# Designing a nanobody against tetratricopeptide repeat protein 28

The target, tetratricopeptide repeat protein 28 from Pleocyemata: MSSLRAISVAAVTPSRTGAADAVSYMQQDLAVAKSLGDIAGECRAHGNLGSAYFSKGNYKEALTSHRYQLVLAMKCKDTQAAASALTSLGKWTQ

The starting nanobody, numbered sequentially along its chain: QVQLVESGGGLVQVGGSLRLSCVVSGSISSIDIMGWYRQAPGKRREMVADILVFDVSEYAGSVKGRFTISRDNAKKTSYLQMNNVKPEDTGVYYCRLVSGGSYWGQGTQVTVSS

Predicted structure:
């Protein structure tokens, strides 16, 4: 990923918009990946969203994000992303 | 080559119902995610509903309880049942498929009028 992400973080000054800043940025990454047909990027965006939601205590949203991450990781044969998704989802089955 | 064709869009009264269909043509090995997205003028395309493996359905909060996604794998078709429609449901509705790749339909217009 590129200087655009770094520029976006610096240029937006997100303190005024609060908690939506990181999730909003990640949601934009997700939308771009979907429009480009970039399954690997989409998988990564869902993983990032899942982690962000989990950190904020939004556990329902985190579970949803990691389900998407798992499905897409399996398609990309990304065993690391699949393992990460399973670990995150396992917190709900324990 | 994989093609997705939406149908069922059109004009619907507030509080009414409409059913969208999306037929997948071409050779596919699996159906991992089928989904519906929408885009209103001046807004980003947003997820409306997805149906994942094991028929787990996910919905946008704004449509939960009013819309239902379903699929018929034998016909390679997904459906979006839209009930109790509101003006904010107006937009172009796109079908999406994840099956070895990511595919989009051309979209069908839904217009909710009072």
């Amino acid at each position: 990923m590129s200087s655009l992400r770094a520029i976006s973080v610096a240029a937006v000054t997100p303190s005024r918009t609060g908690a939506a800043d990181a999730v909003s940025y990640m949601q934009q990454d997700l939308a771009v990946a979907k429009s480009l047909g970039d399954i690997a990027g989409e998988c990564r965006a869902h993983g990032n969203l899942g982690s962000a939601y989990f950190s904020k205590g939004n556990y329902k949203e985190a579970l949803t994000s990691h389900r998407y991450q798992l499905v897409l990781a399996m398609k990309c044969k990304d065993t690391q992303a699949a393992a990460s998704a399973l670990t995150s989802l396992g917190k709900w089955t324990q | 080559q994989v093609q997705l064709v939406e149908s069922g869009g059109g004009l619907v009264q507030v509080g009414g119902s409409l059913r969208l269909s999306c037929v997948v043509s071409g050779s596919i090995s699996s159906i991992d995610i089928m989904g519906w997205y929408r885009q209103a003028p001046g807004k980003r395309r947003e997820m409306v509903a997805d149906i994942l493996v094991f028929d787990v359905s996910e919905y946008a909060g704004s449509v939960k309880g009013r819309f239902t996604i379903s699929r018929d794998n034998a016909k390679k078709t997904s459906y979006l049942q839209m009930n109790n429609v509101k003006p904010e449901d107006t937009g172009v509705y796109y079908c999406r498929l994840v099956s070895g790749g990511s595919y989009w339909g051309q979209g069908t217009q839904v217009t909710v009028s009072s």

All structures and binding effects described here are computed, and none has been measured.

## CDR2 and the residues facing target Y68

What does S57I do to the starting design, whose CDR2 serine has no consistent contact with the target?

Predicted affinity decreases sharply, and the variant cannot be placed reliably on the target. Contacts do not explain this result.

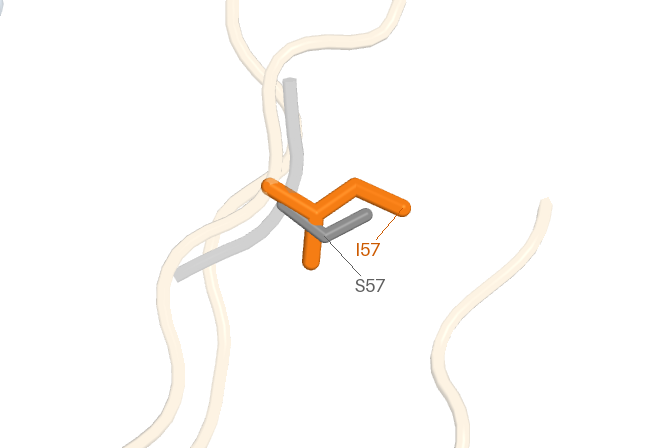
S57I laid onto the incumbent's pose with no target residue close enough to draw; close-ups show old side chains in gray, new ones in orange and target residues in blue. Each close-up shows one of several predicted models, with close polar atoms joined by dashes; some don't hold up in repeat predictions, and the text doesn't count them.

How does D50P fare, given that this CDR2 aspartate lies against target Y68 and hydrogen-bonds to it?

The change is predicted to be very damaging, with no dependable binding position. Proline cannot replace the side chain's hydrogen bond and may also distort the backbone.

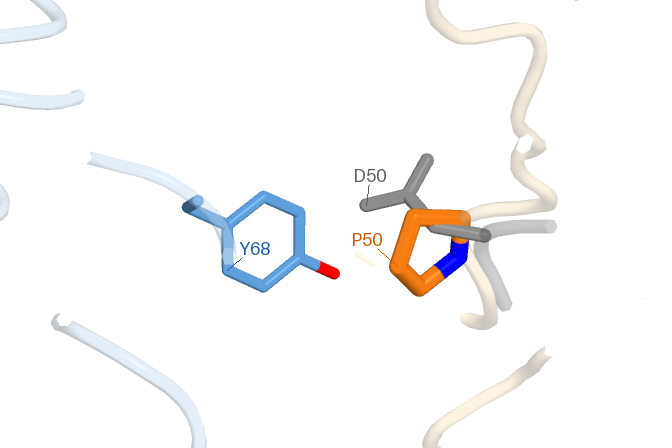
D50P overlaid on the incumbent's pose, beside target Y68.

What about I33L+V56L, where CDR1's I33 rests against target Y68 and V71 while CDR2's V56 only grazes target R67?

The pair is expected to hurt badly, leaving the complex uncertain. Leucine branches differently from isoleucine and may fit the hydrophobic patch less well, though this step cannot separate the changes.

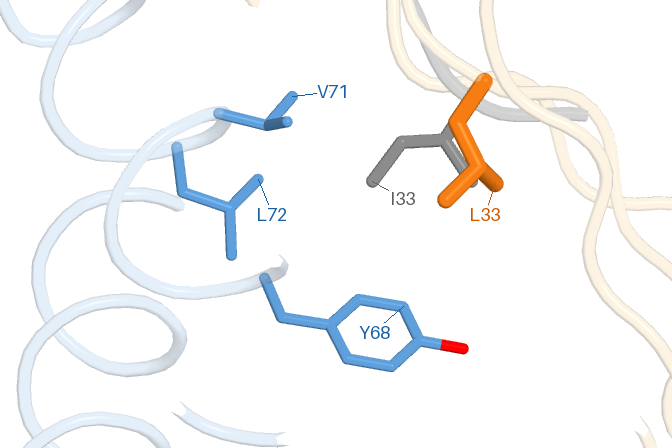
I33L on the incumbent's pose, with target Y68, V71 and L72.

What follows from L52Y+R96K, when CDR2's L52 leans on target R67 and Y68, and CDR3's R96 forms a salt bridge with target E42 near the like-charged target K34?

Predicted affinity is far lower, and no clear arrangement emerges. Tyrosine may crowd the helix, or lysine may reproduce arginine's salt bridge poorly.

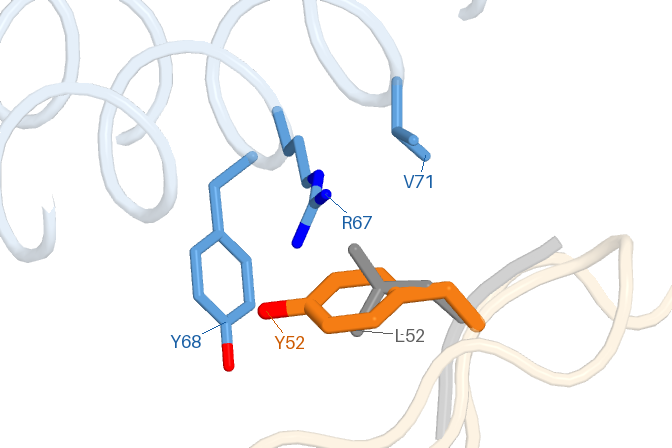
L52Y superimposed on the incumbent's pose, near target R67, Y68 and V71.

What comes of I33L+V98I, which alters the contact with target Y68 and V71 along with a CDR3 valine that brushes target I39 and L72?

This step is predicted to be highly damaging, and the binder's placement is unresolved. I33L has now appeared in two such losses, making it a suspect, but it is never tested alone.

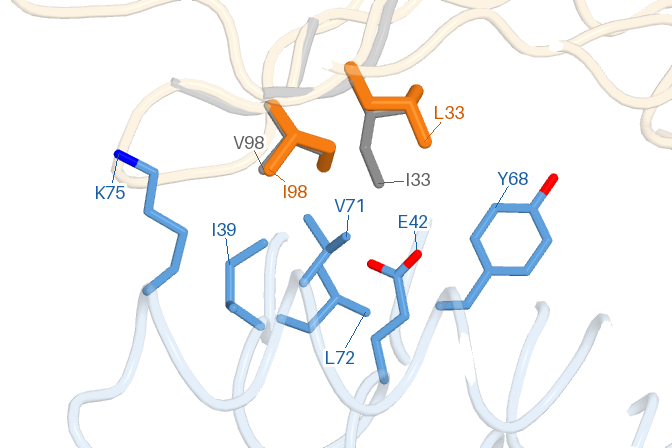
I33L+V98I on the incumbent's pose, with target I39, E42, Y68, V71, L72 and K75.

How does I33Y+R96K compare, changing both the isoleucine against target Y68 and V71 and the arginine paired with target E42?

Predicted affinity falls steeply, without a trustworthy model of the complex. An aromatic ring may be too bulky at binder position 33, although R96K could be responsible instead.

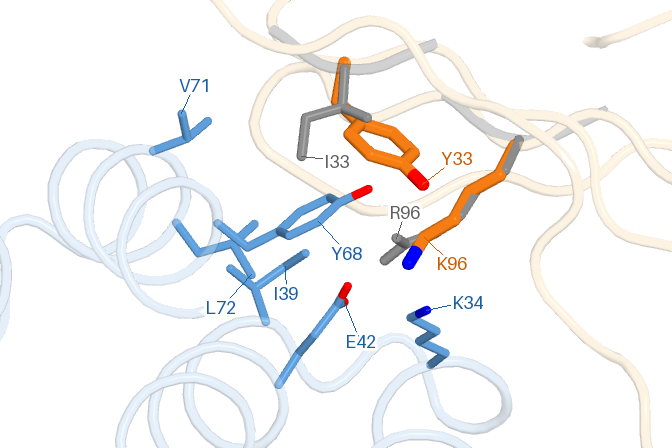
I33Y+R96K on the incumbent's pose, with target K34, I39, E42, Y68, V71 and L72.

And I33W+D50F, which replaces two binder residues that touch target Y68, one through a hydrogen bond?

Together they are expected to hurt greatly, and no convincing fit is found. Two large rings probably overfill the space around Y68, and phenylalanine cannot supply the aspartate's hydrogen bond.

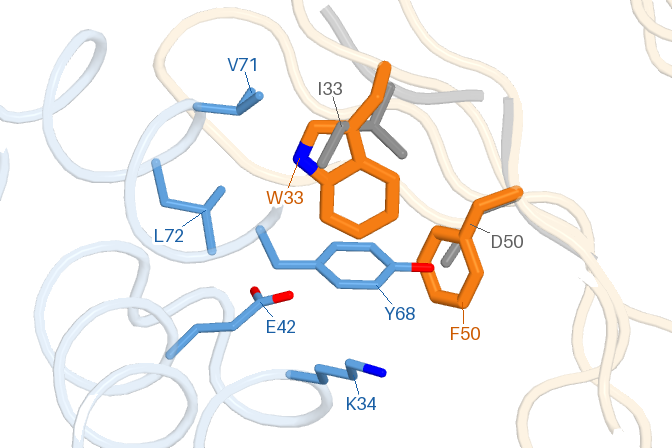
I33W+D50F on the incumbent's pose, with target K34, E42, Y68, V71 and L72.

## Charged residues and the loops near target K75

What happens with D32Q+E58Q? CDR1's D32 lies against target K75 in a salt bridge, while CDR2's E58 pairs with target R67, hydrogen-bonds to T64 and touches Y68.

Predicted affinity is much lower, and the binding mode is undetermined. Glutamine is polar but neutral, so losing one or both charge pairs is the likely cause.

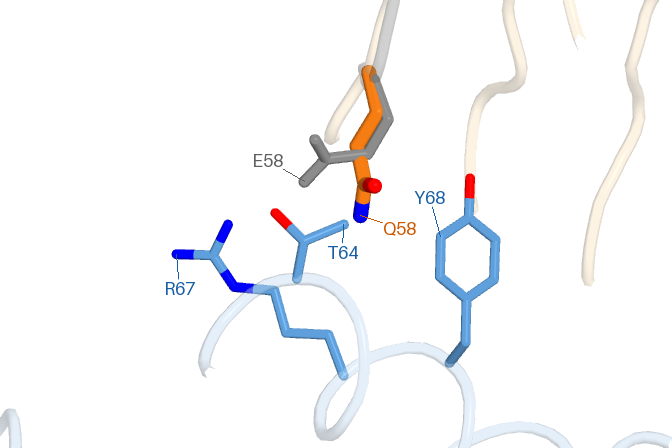
E58Q on the incumbent's pose, beside target T64, R67 and Y68.

What does G100T do in CDR3, where the glycine only skims target K75?

It is predicted to be advantageous and joins the incumbent. The threonine makes only light contact with target I39 and K75, but binder I33 gains contact with target L72, and the backbone of binder S99 hydrogen-bonds to K75. Replacing a flexible glycine may steady the loop and help its neighbors engage.

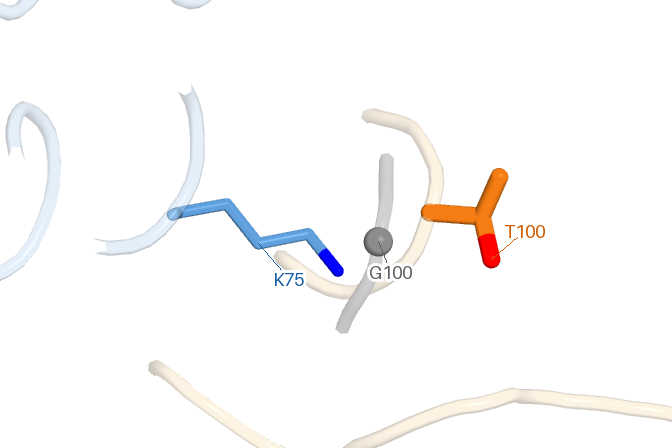
G100T near target K75.

How does the new incumbent respond to S29R, at a CDR1 serine that has only a glancing contact with target K75?

The change is predicted to be tolerated, with about the same affinity, and is not carried forward. The arginine finds no lasting partner, suggesting that this position lies outside the working interface.

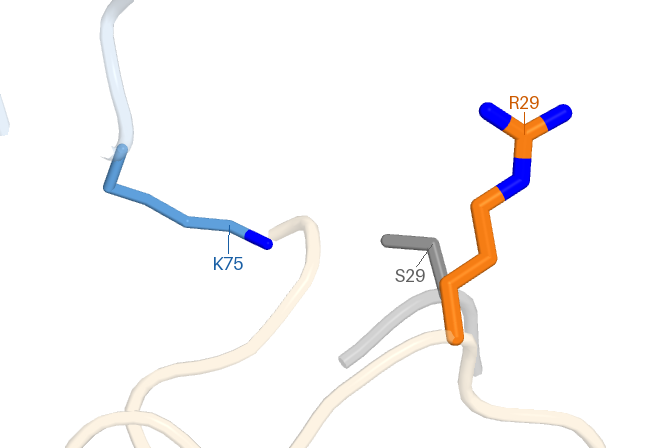
S29R near target K75.

What is the effect of S99Y+S102A in CDR3, where S99's backbone hydrogen-bonds to target K75 and S102 sits against target G37 and I39?

Predicted affinity decreases greatly, and the variant has no well-defined position. Tyrosine could in principle keep a backbone bond, so its bulk or the loss of S102's hydroxyl may be disturbing the loop.

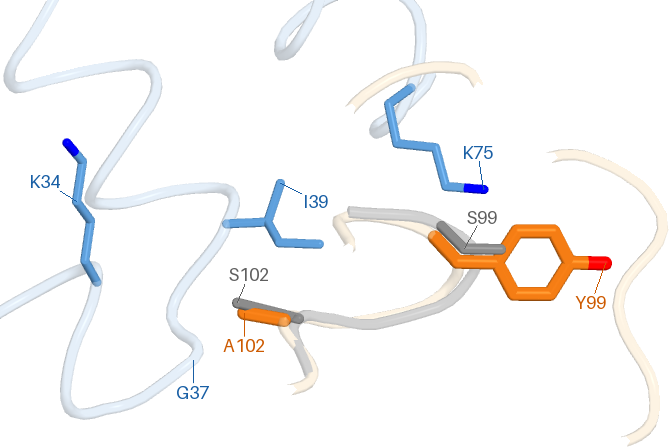
S99Y+S102A on the incumbent's pose, with target K34, G37, I39 and K75.

## Across CDR1 and CDR2

What does D50Y make of the aspartate's hydrogen bond and close contact with target Y68?

It is expected to hurt severely, and the modelled placement is unreliable. Tyrosine can hydrogen-bond, but its size and neutrality probably make it a poor substitute. With proline also unfavorable, this position seems to need aspartate's particular shape or charge.

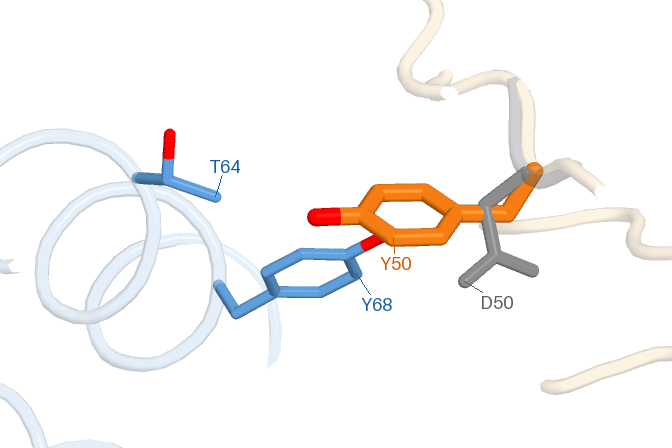
D50Y on the incumbent's pose, with target T64 and Y68.

How about D50K+L52I, changing the binder's hydrogen-bond partner for target Y68 and a leucine that also rests on that ring?

Predicted affinity is far lower, with no credible complex. Lysine brings positive charge toward a surface bearing target K34 and R67, which fits the apparent preference for aspartate. The share due to L52I is unknown.

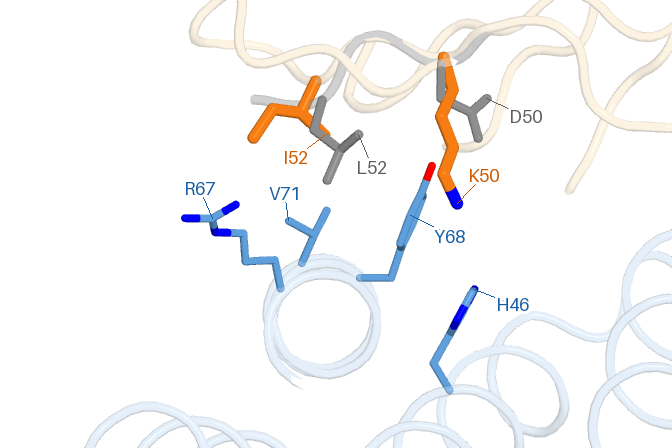
D50K+L52I on the incumbent's pose, with target H46, R67, Y68 and V71.

What does D32N do to a residue that lies against target K75 and forms a salt bridge with it?

This single change is predicted to be very damaging, and the binder no longer settles in a clear position. Asparagine keeps nearly the same shape, so the negative charge is probably what matters, consistent with D32Q+E58Q.

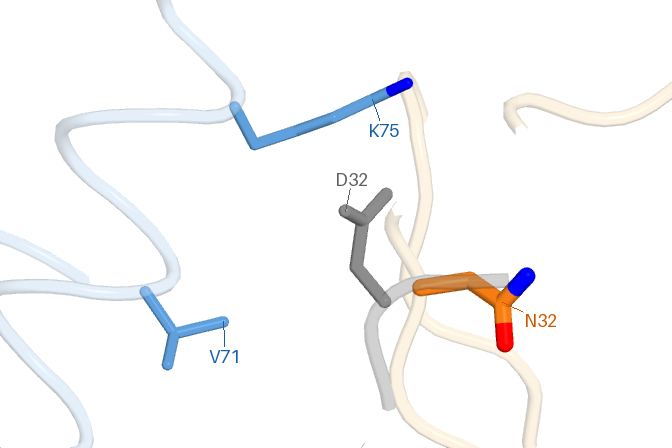
D32N on the incumbent's pose, beside target V71 and K75.

Where does I31T+V56L lead, when neither the CDR1 isoleucine nor the CDR2 valine has a consistent target contact in the incumbent?

Predicted affinity increases, and both changes are kept. Binder T31 hydrogen-bonds to target K75, L56 grazes target R67, and V98 now rests against target I39. In exchange, binder S30 loses its hydrogen bond to K75, D32 its close packing there, and I33 its contact with target Y68.

The new hydroxyl plausibly suits the lysine, but neither change is isolated. V56L's presence here does cast further suspicion on I33L in their earlier pairing.

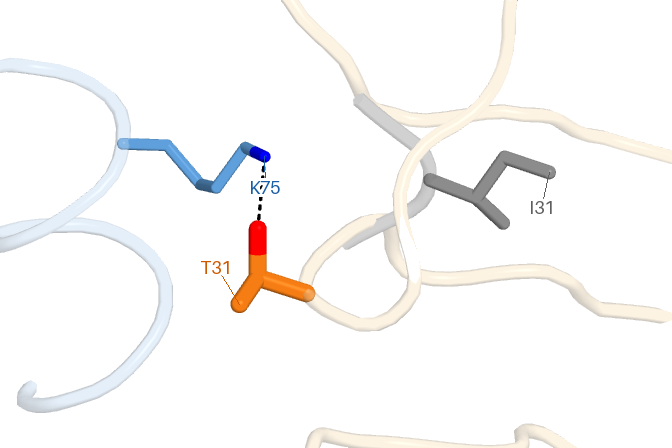
I31T beside target K75, with the previous binder laid onto the new pose.

What results from F54D+D55G, at two CDR2 positions with no regular hold on the target?

The pair is predicted to be strongly advantageous and enters the incumbent. The binder shifts, and D54 forms a salt bridge with target R67, while G55 makes no lasting contact. Binder I33 regains target Y68. Target K34 gains contact with framework M47 and a salt bridge with binder D50, but loses its hydrogen bond to framework Y37.

Moving the acid one position probably brings it within reach of R67, and glycine may ease the turn. Their separate contributions are unknown.

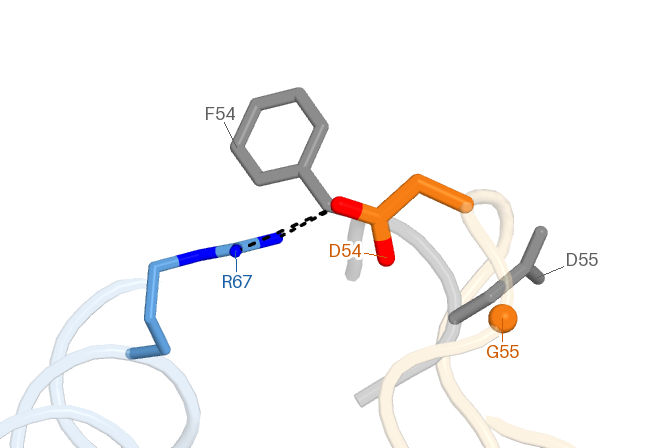
F54D+D55G near target R67, with the previous binder laid onto the new pose.

## CDR3 beside target K34 and E42

What does R96H do, where the arginine pairs with target E42 but sits close to positively charged target K34?

Predicted affinity is lower, so the incumbent stands. Histidine makes no consistent contact, binder L56 loses its contact with target Y68, and binder D50 ends up near the like-charged E42. Shorter and mostly neutral, histidine probably gives up a salt bridge worth more than any relief from repulsion.

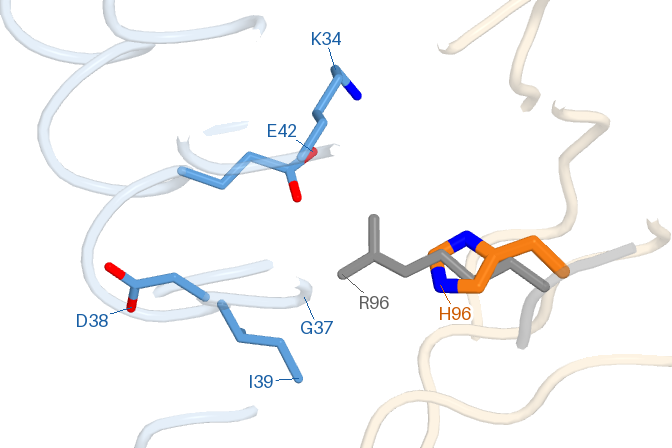
R96H with target K34, G37, D38, I39 and E42.

## The resulting interface

The best design carries I31T+F54D+D55G+V56L+G100T. Its interface is confidently modelled, and its predicted affinity is far higher than the starting design's.

Its sequence: QVQLVESGGGLVQVGGSLRLSCVVSGSISSTDIMGWYRQAPGKRREMVADILVDGLSEYAGSVKGRFTISRDNAKKTSYLQMNNVKPEDTGVYYCRLVSTGSYWGQGTQVTVSS

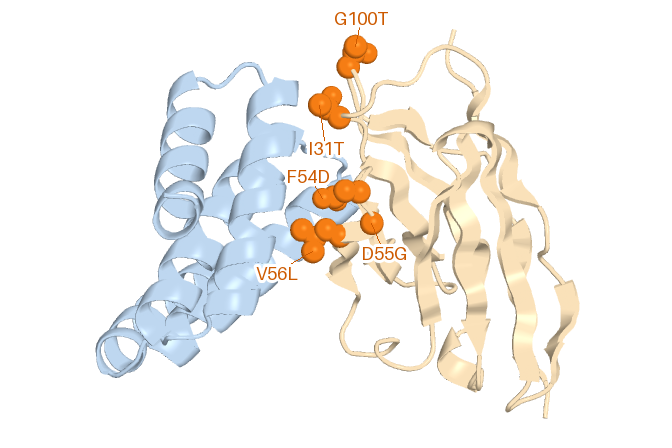
The final complex, with the target in pale blue, the binder in pale orange and the changed side chains as orange spheres.

The predictions favor aliphatic side chains around target Y68. Binder I33 covers Y68, V71 and L72, while L52 and L56 lie along R67 and Y68. In CDR3, V98 meets target I39 and S102 meets G37, with threonine preferred to glycine at position 100.

Around that core, they favor complementary charges and hydrogen bonds. Binder D32 and T31 engage target K75, D54 pairs with target R67, and R96 pairs with target E42. Binder D50 and E58 both pair with target K34, and D50 also hydrogen-bonds to Y68. The framework contributes Y37 and M47 against target K34, and R44 and R45 at target S35.

The clearest things to avoid are neutralizing binder D32, putting proline or tyrosine at 50, histidine at 96 or isoleucine at 57. Aromatic rings at 33, 52 or 99, leucine at 33 and lysine at 50 or 96 also look unfavorable, though only in combination with other changes. Every predicted gain comes from positions that previously had little or no target contact, with the established contact residues left unchanged.